# Tuning a nanobody against a MarR family regulator

The target is a MarR family DNA-binding transcriptional regulator from Methylobacillus: MLPEPTADHIDQLVKDWETTKPGHDFSGMELATRLWRTATLLLKQSMEIISNAGLNQGEFDVLATLYRNGGSLSPTELYQRLLITSGAMTNRLDTLSQKGLVQRTPHPEDKRSLEVHITTEGRLLFDPIFEIYLEQLKSSLAIIPAEQRQALNQGMRQLLLSLESKPS

The starting binder is this nanobody: QVQLQESGGGLVQPGGSLRLSCAASGFPLSKHFVNWVRQAPEKGLEWVSAIIVKEKNGYYKDSVKGRFTVSRDNAKNTLYLQMNSLKPEDAAQYYCAKYAVPKKKSRLYRGQGTQVTVSS

In silico complex, binder last:
Amino acid sequence: MLPEPTADHIDQLVKDWETTKPGHDFSGMELATRLWRTATLLLKQSMEIISNAGLNQGEFDVLATLYRNGGSLSPTELYQRLLITSGAMTNRLDTLSQKGLVQRTPHPEDKRSLEVHITTEGRLLFDPIFEIYLEQLKSSLAIIPAEQRQALNQGMRQLLLSLESKPS
Amino acid sequence: QVQLQESGGGLVQPGGSLRLSCAASGFPLSKHFVNWVRQAPEKGLEWVSAIIVKEKNGYYKDSVKGRFTVSRDNAKNTLYLQMNSLKPEDAAQYYCAKYAVPKKKSRLYRGQGTQVTVSS
Repeated sequence: MLPEPTADHIDQLVKDWETTKPGHDFSGMELATRLWRTATLLLKQSMEIISNAGLNQGEFDVLATLYRNGGSLSPTELYQRLLITSGAMTNRLDTLSQKGLVQRTPHPEDKRSLEVHITTEGRLLFDPIFEIYLEQLKSSLAIIPAEQRQALNQGMRQLLLSLESKPS
Repeated sequence: QVQLQESGGGLVQPGGSLRLSCAASGFPLSKHFVNWVRQAPEKGLEWVSAIIVKEKNGYYKDSVKGRFTVSRDNAKNTLYLQMNSLKPEDAAQYYCAKYAVPKKKSRLYRGQGTQVTVSS
């Protein structure tokens, strides 16, 4: 059993604010700031894995989207699923194609449309990165007992559903 | 000059074991992302296992998890794959592979491979 930590950097941040503005309720700030810091550190961990393979996050996201959707999608389906502009998608596809990780071909049943395919080289690059990503997340989260992880995930789902239901 | 040389393949019965070696020269294995990949007849290359730069633990595709173990000896600059409980579907040419994704073209650097045959 590992000892429980007594304090983290967010505890000091809250303490500083309690000194500066006595009587305010900082519990929402404490939770939200800790969440943001935690997400930033986990994202940094993932980006290090991806960059070691010579990819940036946007390129990896295209490969992941193709892979989990049967290996091919149209450019329109890609930029819509990734919530980016068509111009940004074109740039990513050009780079990935130059790297040999995707290819674009005419759709066999509709000559007016294109299909973007993840290549064998793209799959060979993606598979180890994704497995490493999943195992490192599992390892990082293992400090939290499984029951607490489940409760945390459920609370985060509630919050995310509320935030995403708001019109933009 | 980057060079990878695989060895240790052979003929085994189902359930048998083999230990593959990959001797690297021209770069330190401890600082690069190097993997085991394989190719069965009439199939494309597929990823099998990896060990990342700063870790001792290996990573595996699902079908070999629990049966294969990847390891690295930095002093010998050699990558290993211990294969236990071999199945007919594991029969393939095995390669160790270094990924290099330069700005313009991705290159999978690999050796000549070593053949693993599983038959009763």

The site is mostly helical. Target L124, L125, P128 and I132 form a hydrophobic strip bordered by acidic D127, E131 and E135, while another patch surrounds Q98 and K99. Numbering runs sequentially along each chain, without an antibody scheme. Every structure and effect here is predicted, and none comes from a measurement.

## The CDR loops

Variant 1 is P28T/K104T. Binder P28 has no stable target contact, while K104, in CDR3, shares a backbone hydrogen bond with target K99. The pair is predicted to be neutral. T104 only grazes target Q98, so that bond looks dispensable.

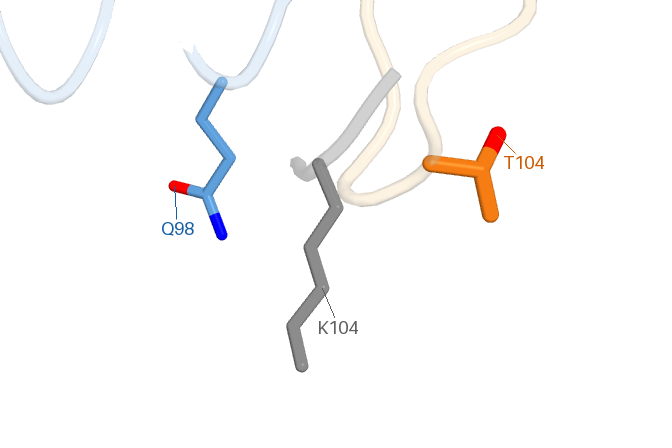
K104T near target Q98, with the old side chain gray, the new one orange and target residues blue. Only one of the repeated predictions is pictured each time, with dashes for its possible hydrogen bonds; the text counts only contacts that most of the models share.

Next is Y99W/K104A. Binder Y99 rests against target L124 and L125 and hydrogen-bonds to the L124 backbone. The ranking holds level. W99 loses the bond but still meets both leucines, suggesting that the packing matters more.

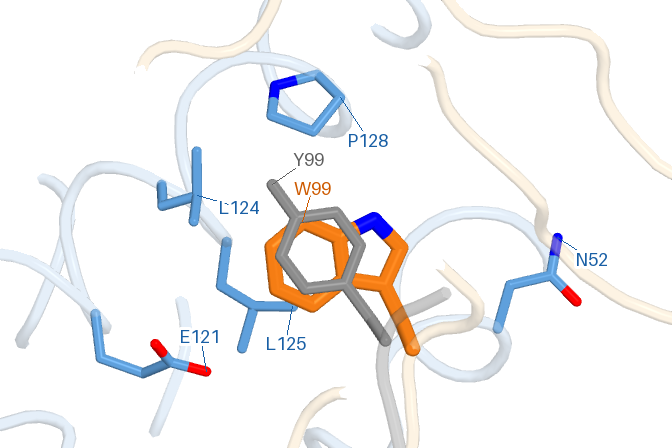
Y99W among target L124, L125 and P128.

I52R/K105R changes CDR2's I52, which lies against target I132, and K105, which brushes target Q98 and K99. Neither gain nor loss is predicted. R52 still meets I132, plausibly through its aliphatic stem.

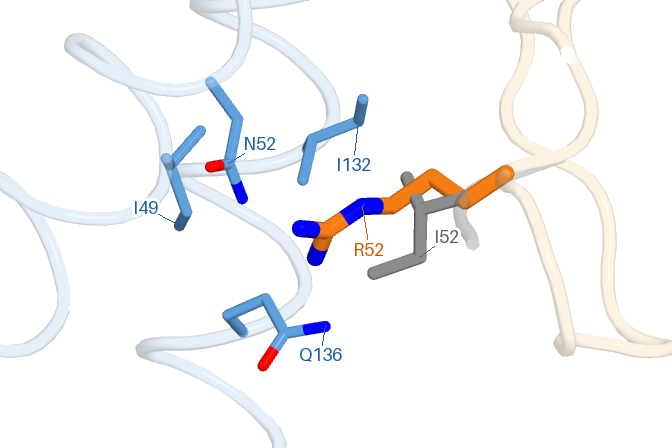
I52R near target I132 and Q136.

In K103N/S106H, binder K103 skims target Q98 and K99, while S106 packs against K99 and bonds to its backbone. This ranks about the same. N103 loses contact and H106 shifts to target L125, perhaps trading one interaction for another.

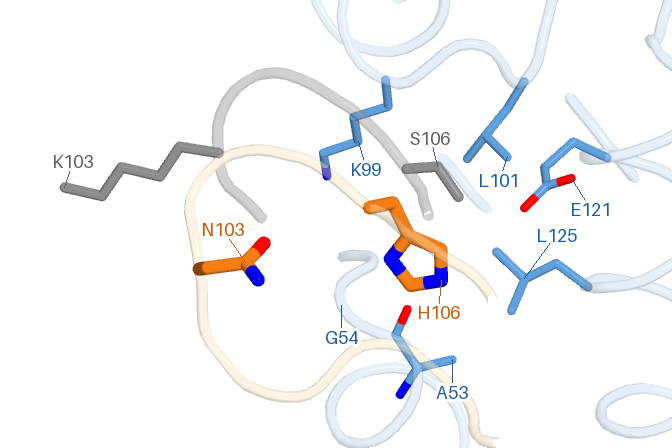
S106H and K103N with target K99, L101 and L125.

F33H/E55I/K103D alters K103 along with F33, which covers target P128 and I132, and E55, which hydrogen-bonds to target Q136. The predicted loss is large, and the binder cannot be reliably placed. A more polar ring on the strip or the missing bond could be responsible, but neither is isolated.

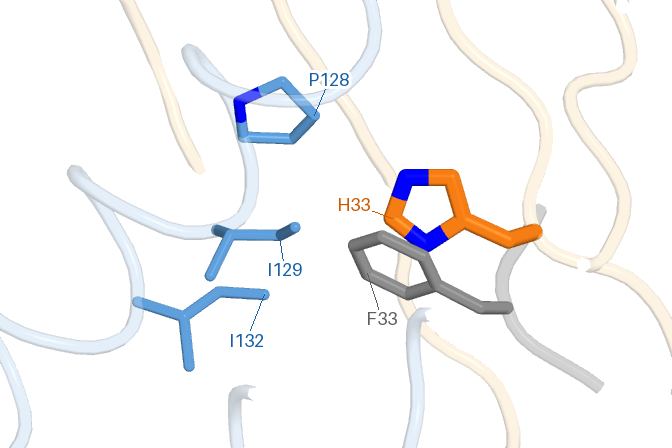
F33H beside target P128, I129 and I132.

## CDR3 and the surface from target K99 to L125

K104W/K105D replaces two binder lysines beside target K99. It underperforms the start in silico. Neither new residue holds a contact, binder S106 loses its backbone bond, and Y99 stops packing against target L124, suggesting that the whole loop is disturbed.

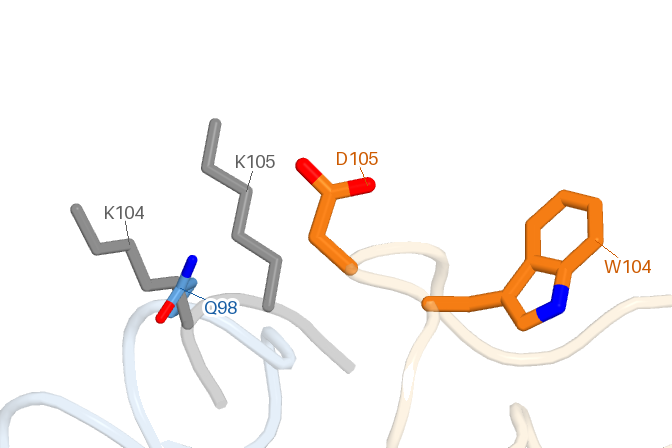
K104W and K105D near target Q98, with the old binder overlaid on the new pose.

Variant 7, Y99F/K103E/T-for-lysine at 104, or Y99F/K103E/K104T, removes the hydroxyl facing target L124 and two lysines near target K99. It is neutral in silico. F99 keeps both leucine contacts while E103 and T104 make none, so the ring alone seems sufficient.

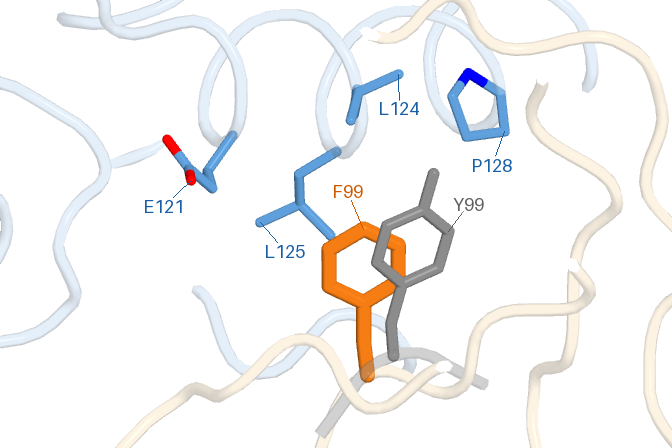
Y99F with target L124 and L125.

V53P/Y99F/K104T repeats two of those substitutions and changes binder V53, which has no lasting target contact. It ranks better and becomes the running best. F99 again sits on the leucines, and P53 stays clear of the target. Comparison with variant 7 points to adding proline, which might stiffen CDR2, or to keeping K103; the contacts do not explain the gain.

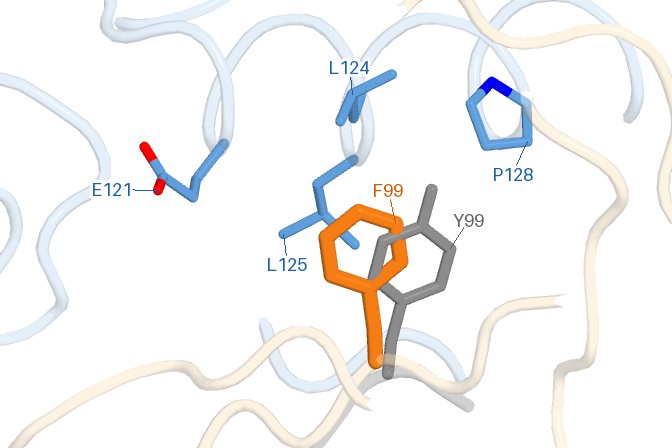
Y99F amid target E121, L124, L125 and P128.

On that background comes P102T/S106A. Binder P102 grazes target K99, and S106 hydrogen-bonds to its backbone. The pair is predicted to be beneficial and is carried forward. T102 makes a backbone hydrogen bond to target K99, and A106 nestles against target K99 and L101. Either could seat the loop better.

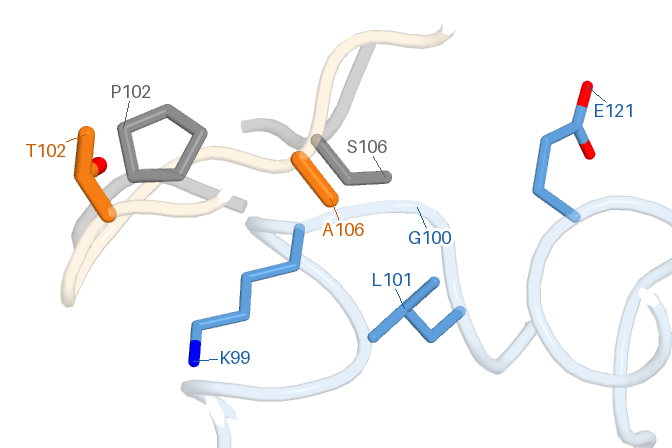
S106A and P102T with target K99, G100 and L101.

K103P/K105T swaps two binder lysines that skim target K99. It ranks level with the running best. The contacts stay faint, as expected of peripheral side chains.

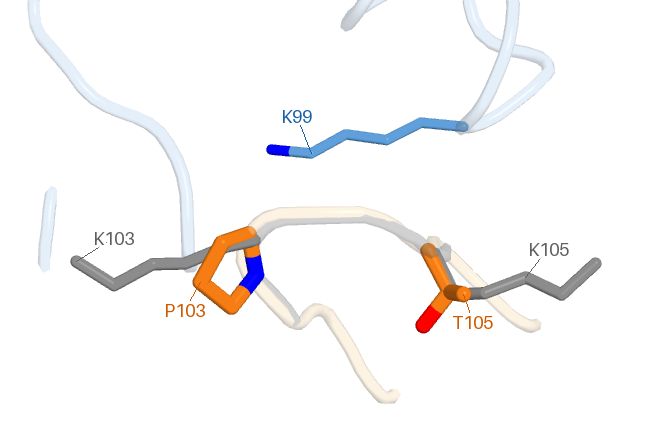
K103P and K105T beside target K99.

In V101S/T104W/A106Q, binder V101 leans on target G54 and K99, T104 brushes Q98 and K99, and A106 meets K99 and L101. The result is a predicted loss. S101 bonds to the target G54 backbone but leaves K99, W104 stays peripheral, and Q106 exchanges target L101 for L125. Losing compact nonpolar side chains may outweigh the new bond.

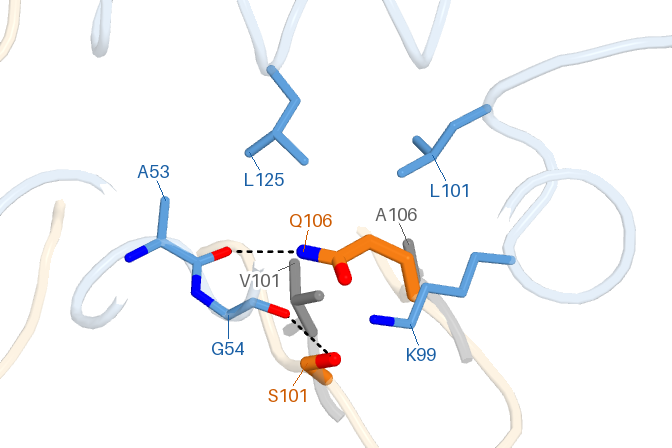
A106Q and V101S with target G54, K99, L101 and L125.

## Around the hydrophobic strip

F33L/K103E changes the binder ring over target P128 and I132, plus a lysine grazing target T95 and K99. It outperforms the running best in silico and takes its place. Both new residues touch the target only lightly, leaving the gain unexplained. K103E also appears in neutral variant 7, which hints at F33L without isolating it.

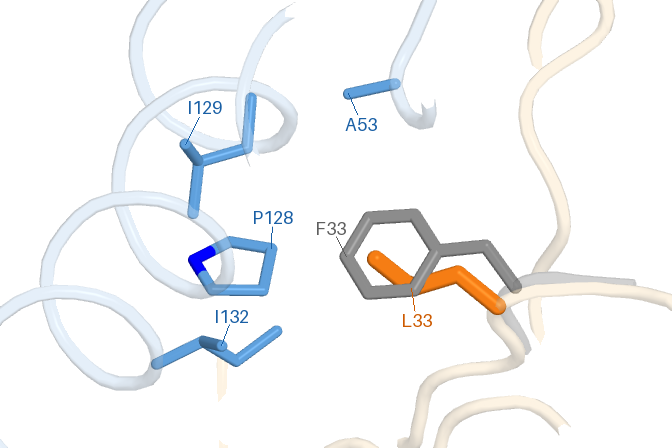
F33L near target A53, P128 and I132.

I52E/A106L alters the binder's contacts with target I132 and with target K99 and L101, respectively. It ranks far worse. E52 still meets I132, and L106 keeps a backbone bond to K99 but packs against target L101 and E121. Binder K65 loses its salt bridge to target E135, and F99 its contact with E121. Added negative charge near an acidic surface, or bulk replacing alanine, may be the cost.

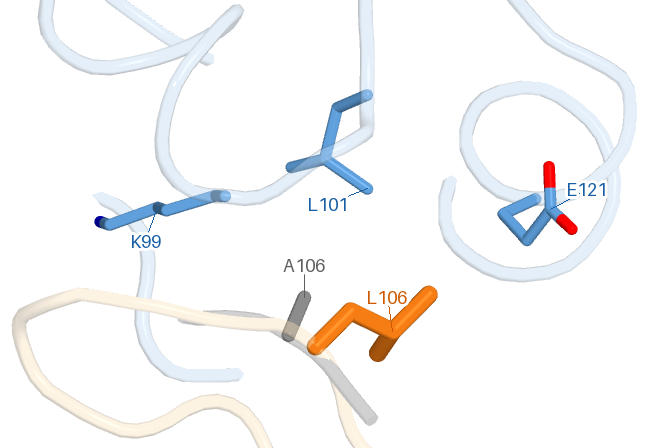
A106L with target K99, L101 and E121.

A50G/L108V trims binder A50, just touching target P128, and L108, just touching target L124. It is predicted to be strongly deleterious. G50 loses contact and V108 grazes target E121, while binder Y59 and F99 stop packing against target E131 and E121, respectively. The original residues may help position these aromatics.

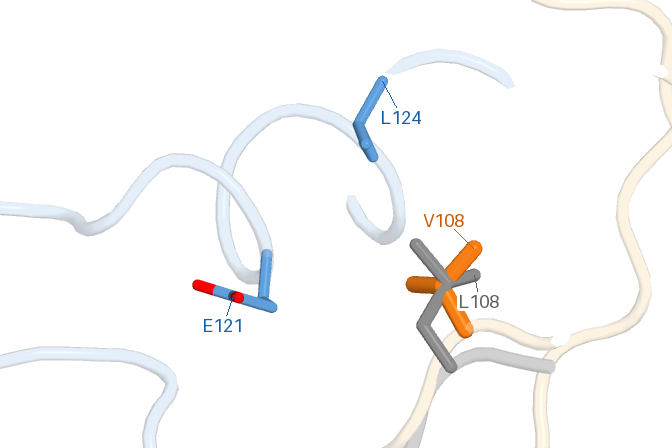
L108V near target E121 and L124.

V101I/T104S/K105S enlarges binder V101, now against target G54 and L125, and shrinks two residues skimming target Q98 and K99. No real change is predicted. I101 retains both contacts, so another branched hydrophobe apparently fits.

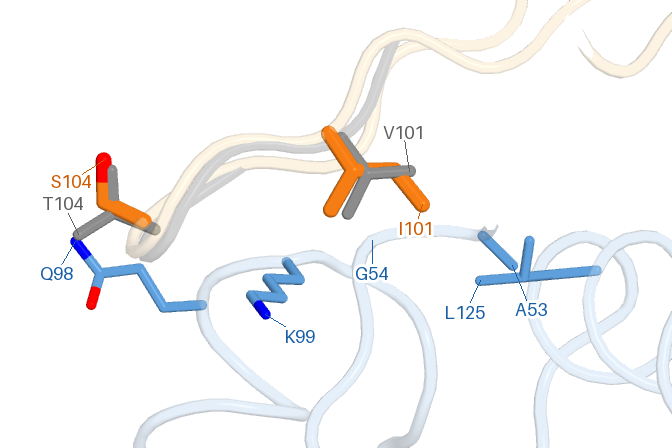
V101I and T104S with target G54, Q98, K99 and L125.

## CDR2 and the acidic edge

In N35P/Y59L/E103A, binder Y59 lies across target E131, I132 and E135, while N35 brushes target P128 and E103 skims T95 and K99. The variant underperforms badly in silico. P35 reaches I132, L59 moves to E135 and Q136, and binder K65 loses its salt bridge to E131. Losing the ring or straining the backbone with proline could shift the pose.

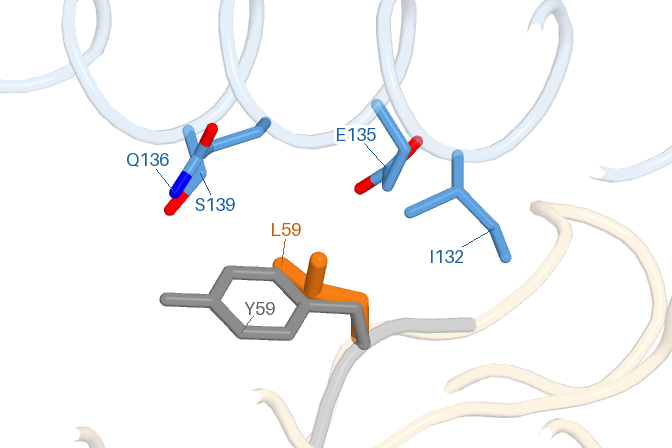
Y59L near target I132, E135 and Q136, with the old binder overlaid on the new pose.

I52L/K105S revisits the binder's isoleucine on target I132 and its lysine near Q98 and K99. The ranking is essentially unchanged. L52 keeps the contact, which seems to tolerate several shapes.

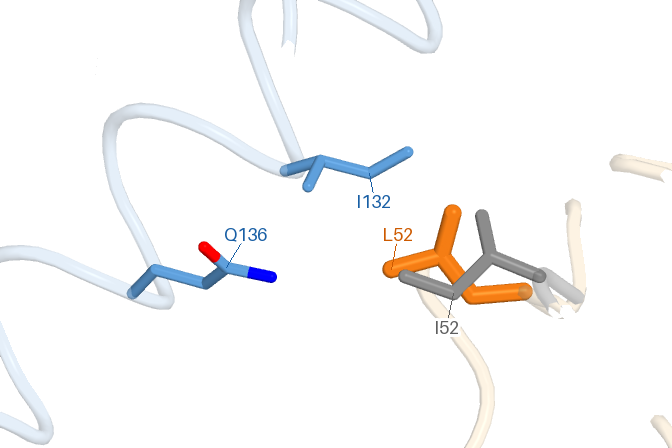
I52L beside target I132 and Q136.

N35I/Y59H changes the binder's asparagine near target P128 and its tyrosine spanning E131, I132 and E135. It ranks worse. I35 packs against P128 and H59 hydrogen-bonds to E135, but the smaller ring leaves E131. Tyrosine's breadth may be worth more than those additions, though N35I could also be responsible.

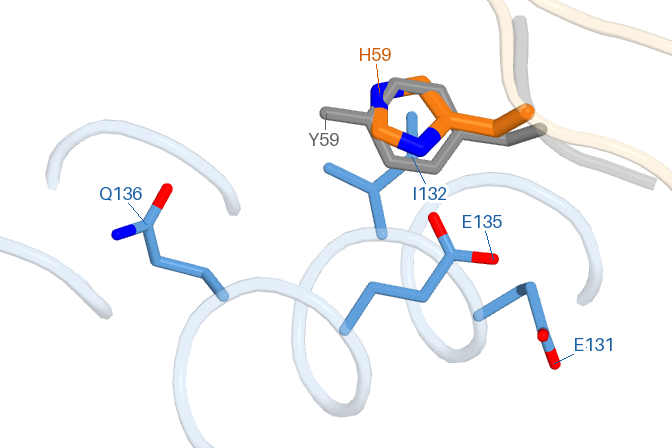
Y59H with target E131, I132 and E135.

## What this target wants

The overall best is variant 12, which carries F33L/V53P/Y99F/P102T/K103E/K104T/S106A and ranks far better than the start, with a confidently predicted interface: QVQLQESGGGLVQPGGSLRLSCAASGFPLSKHLVNWVRQAPEKGLEWVSAIIPKEKNGYYKDSVKGRFTVSRDNAKNTLYLQMNSLKPEDAAQYYCAKFAVTETKARLYRGQGTQVTVSS

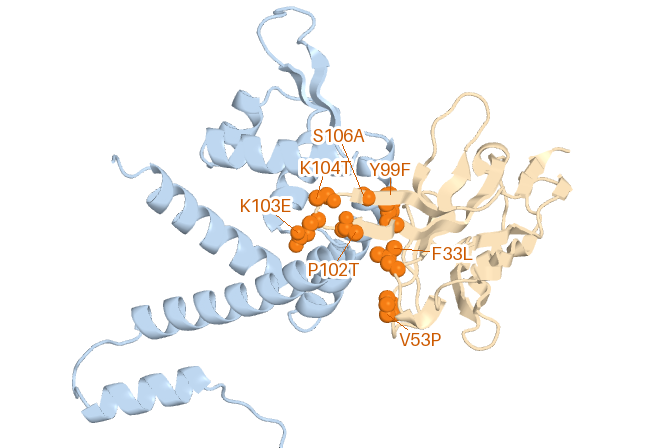
The final complex, with the target pale blue, the binder pale orange and side chains that differ from the start as orange spheres.

The predictions favor hydrophobic cover for the strip. Binder framework residues V37 and L45 meet target L124, W47 spans D127, P128 and E131, and K65 pairs with E131 and E135, although none of these is varied. Binder position 99 suits an aromatic ring on the target leucines, with no need for a hydroxyl. Position 52 accepts isoleucine, leucine or arginine, and position 33 accommodates leucine.

In CDR3, they favor valine or isoleucine at 101, and alanine at 106 alongside threonine at 102, with the A106 backbone bonded to target K99. Positions 103 to 105 tolerate many residues, though K104W/K105D is disfavored.

The predictions also favor keeping binder N35, A50, Y59 and L108, and avoiding histidine at 33, glutamate at 52, serine at 101 and bulky replacements for A106. Each caution comes from combined substitutions, so the blame on any one position remains an inference.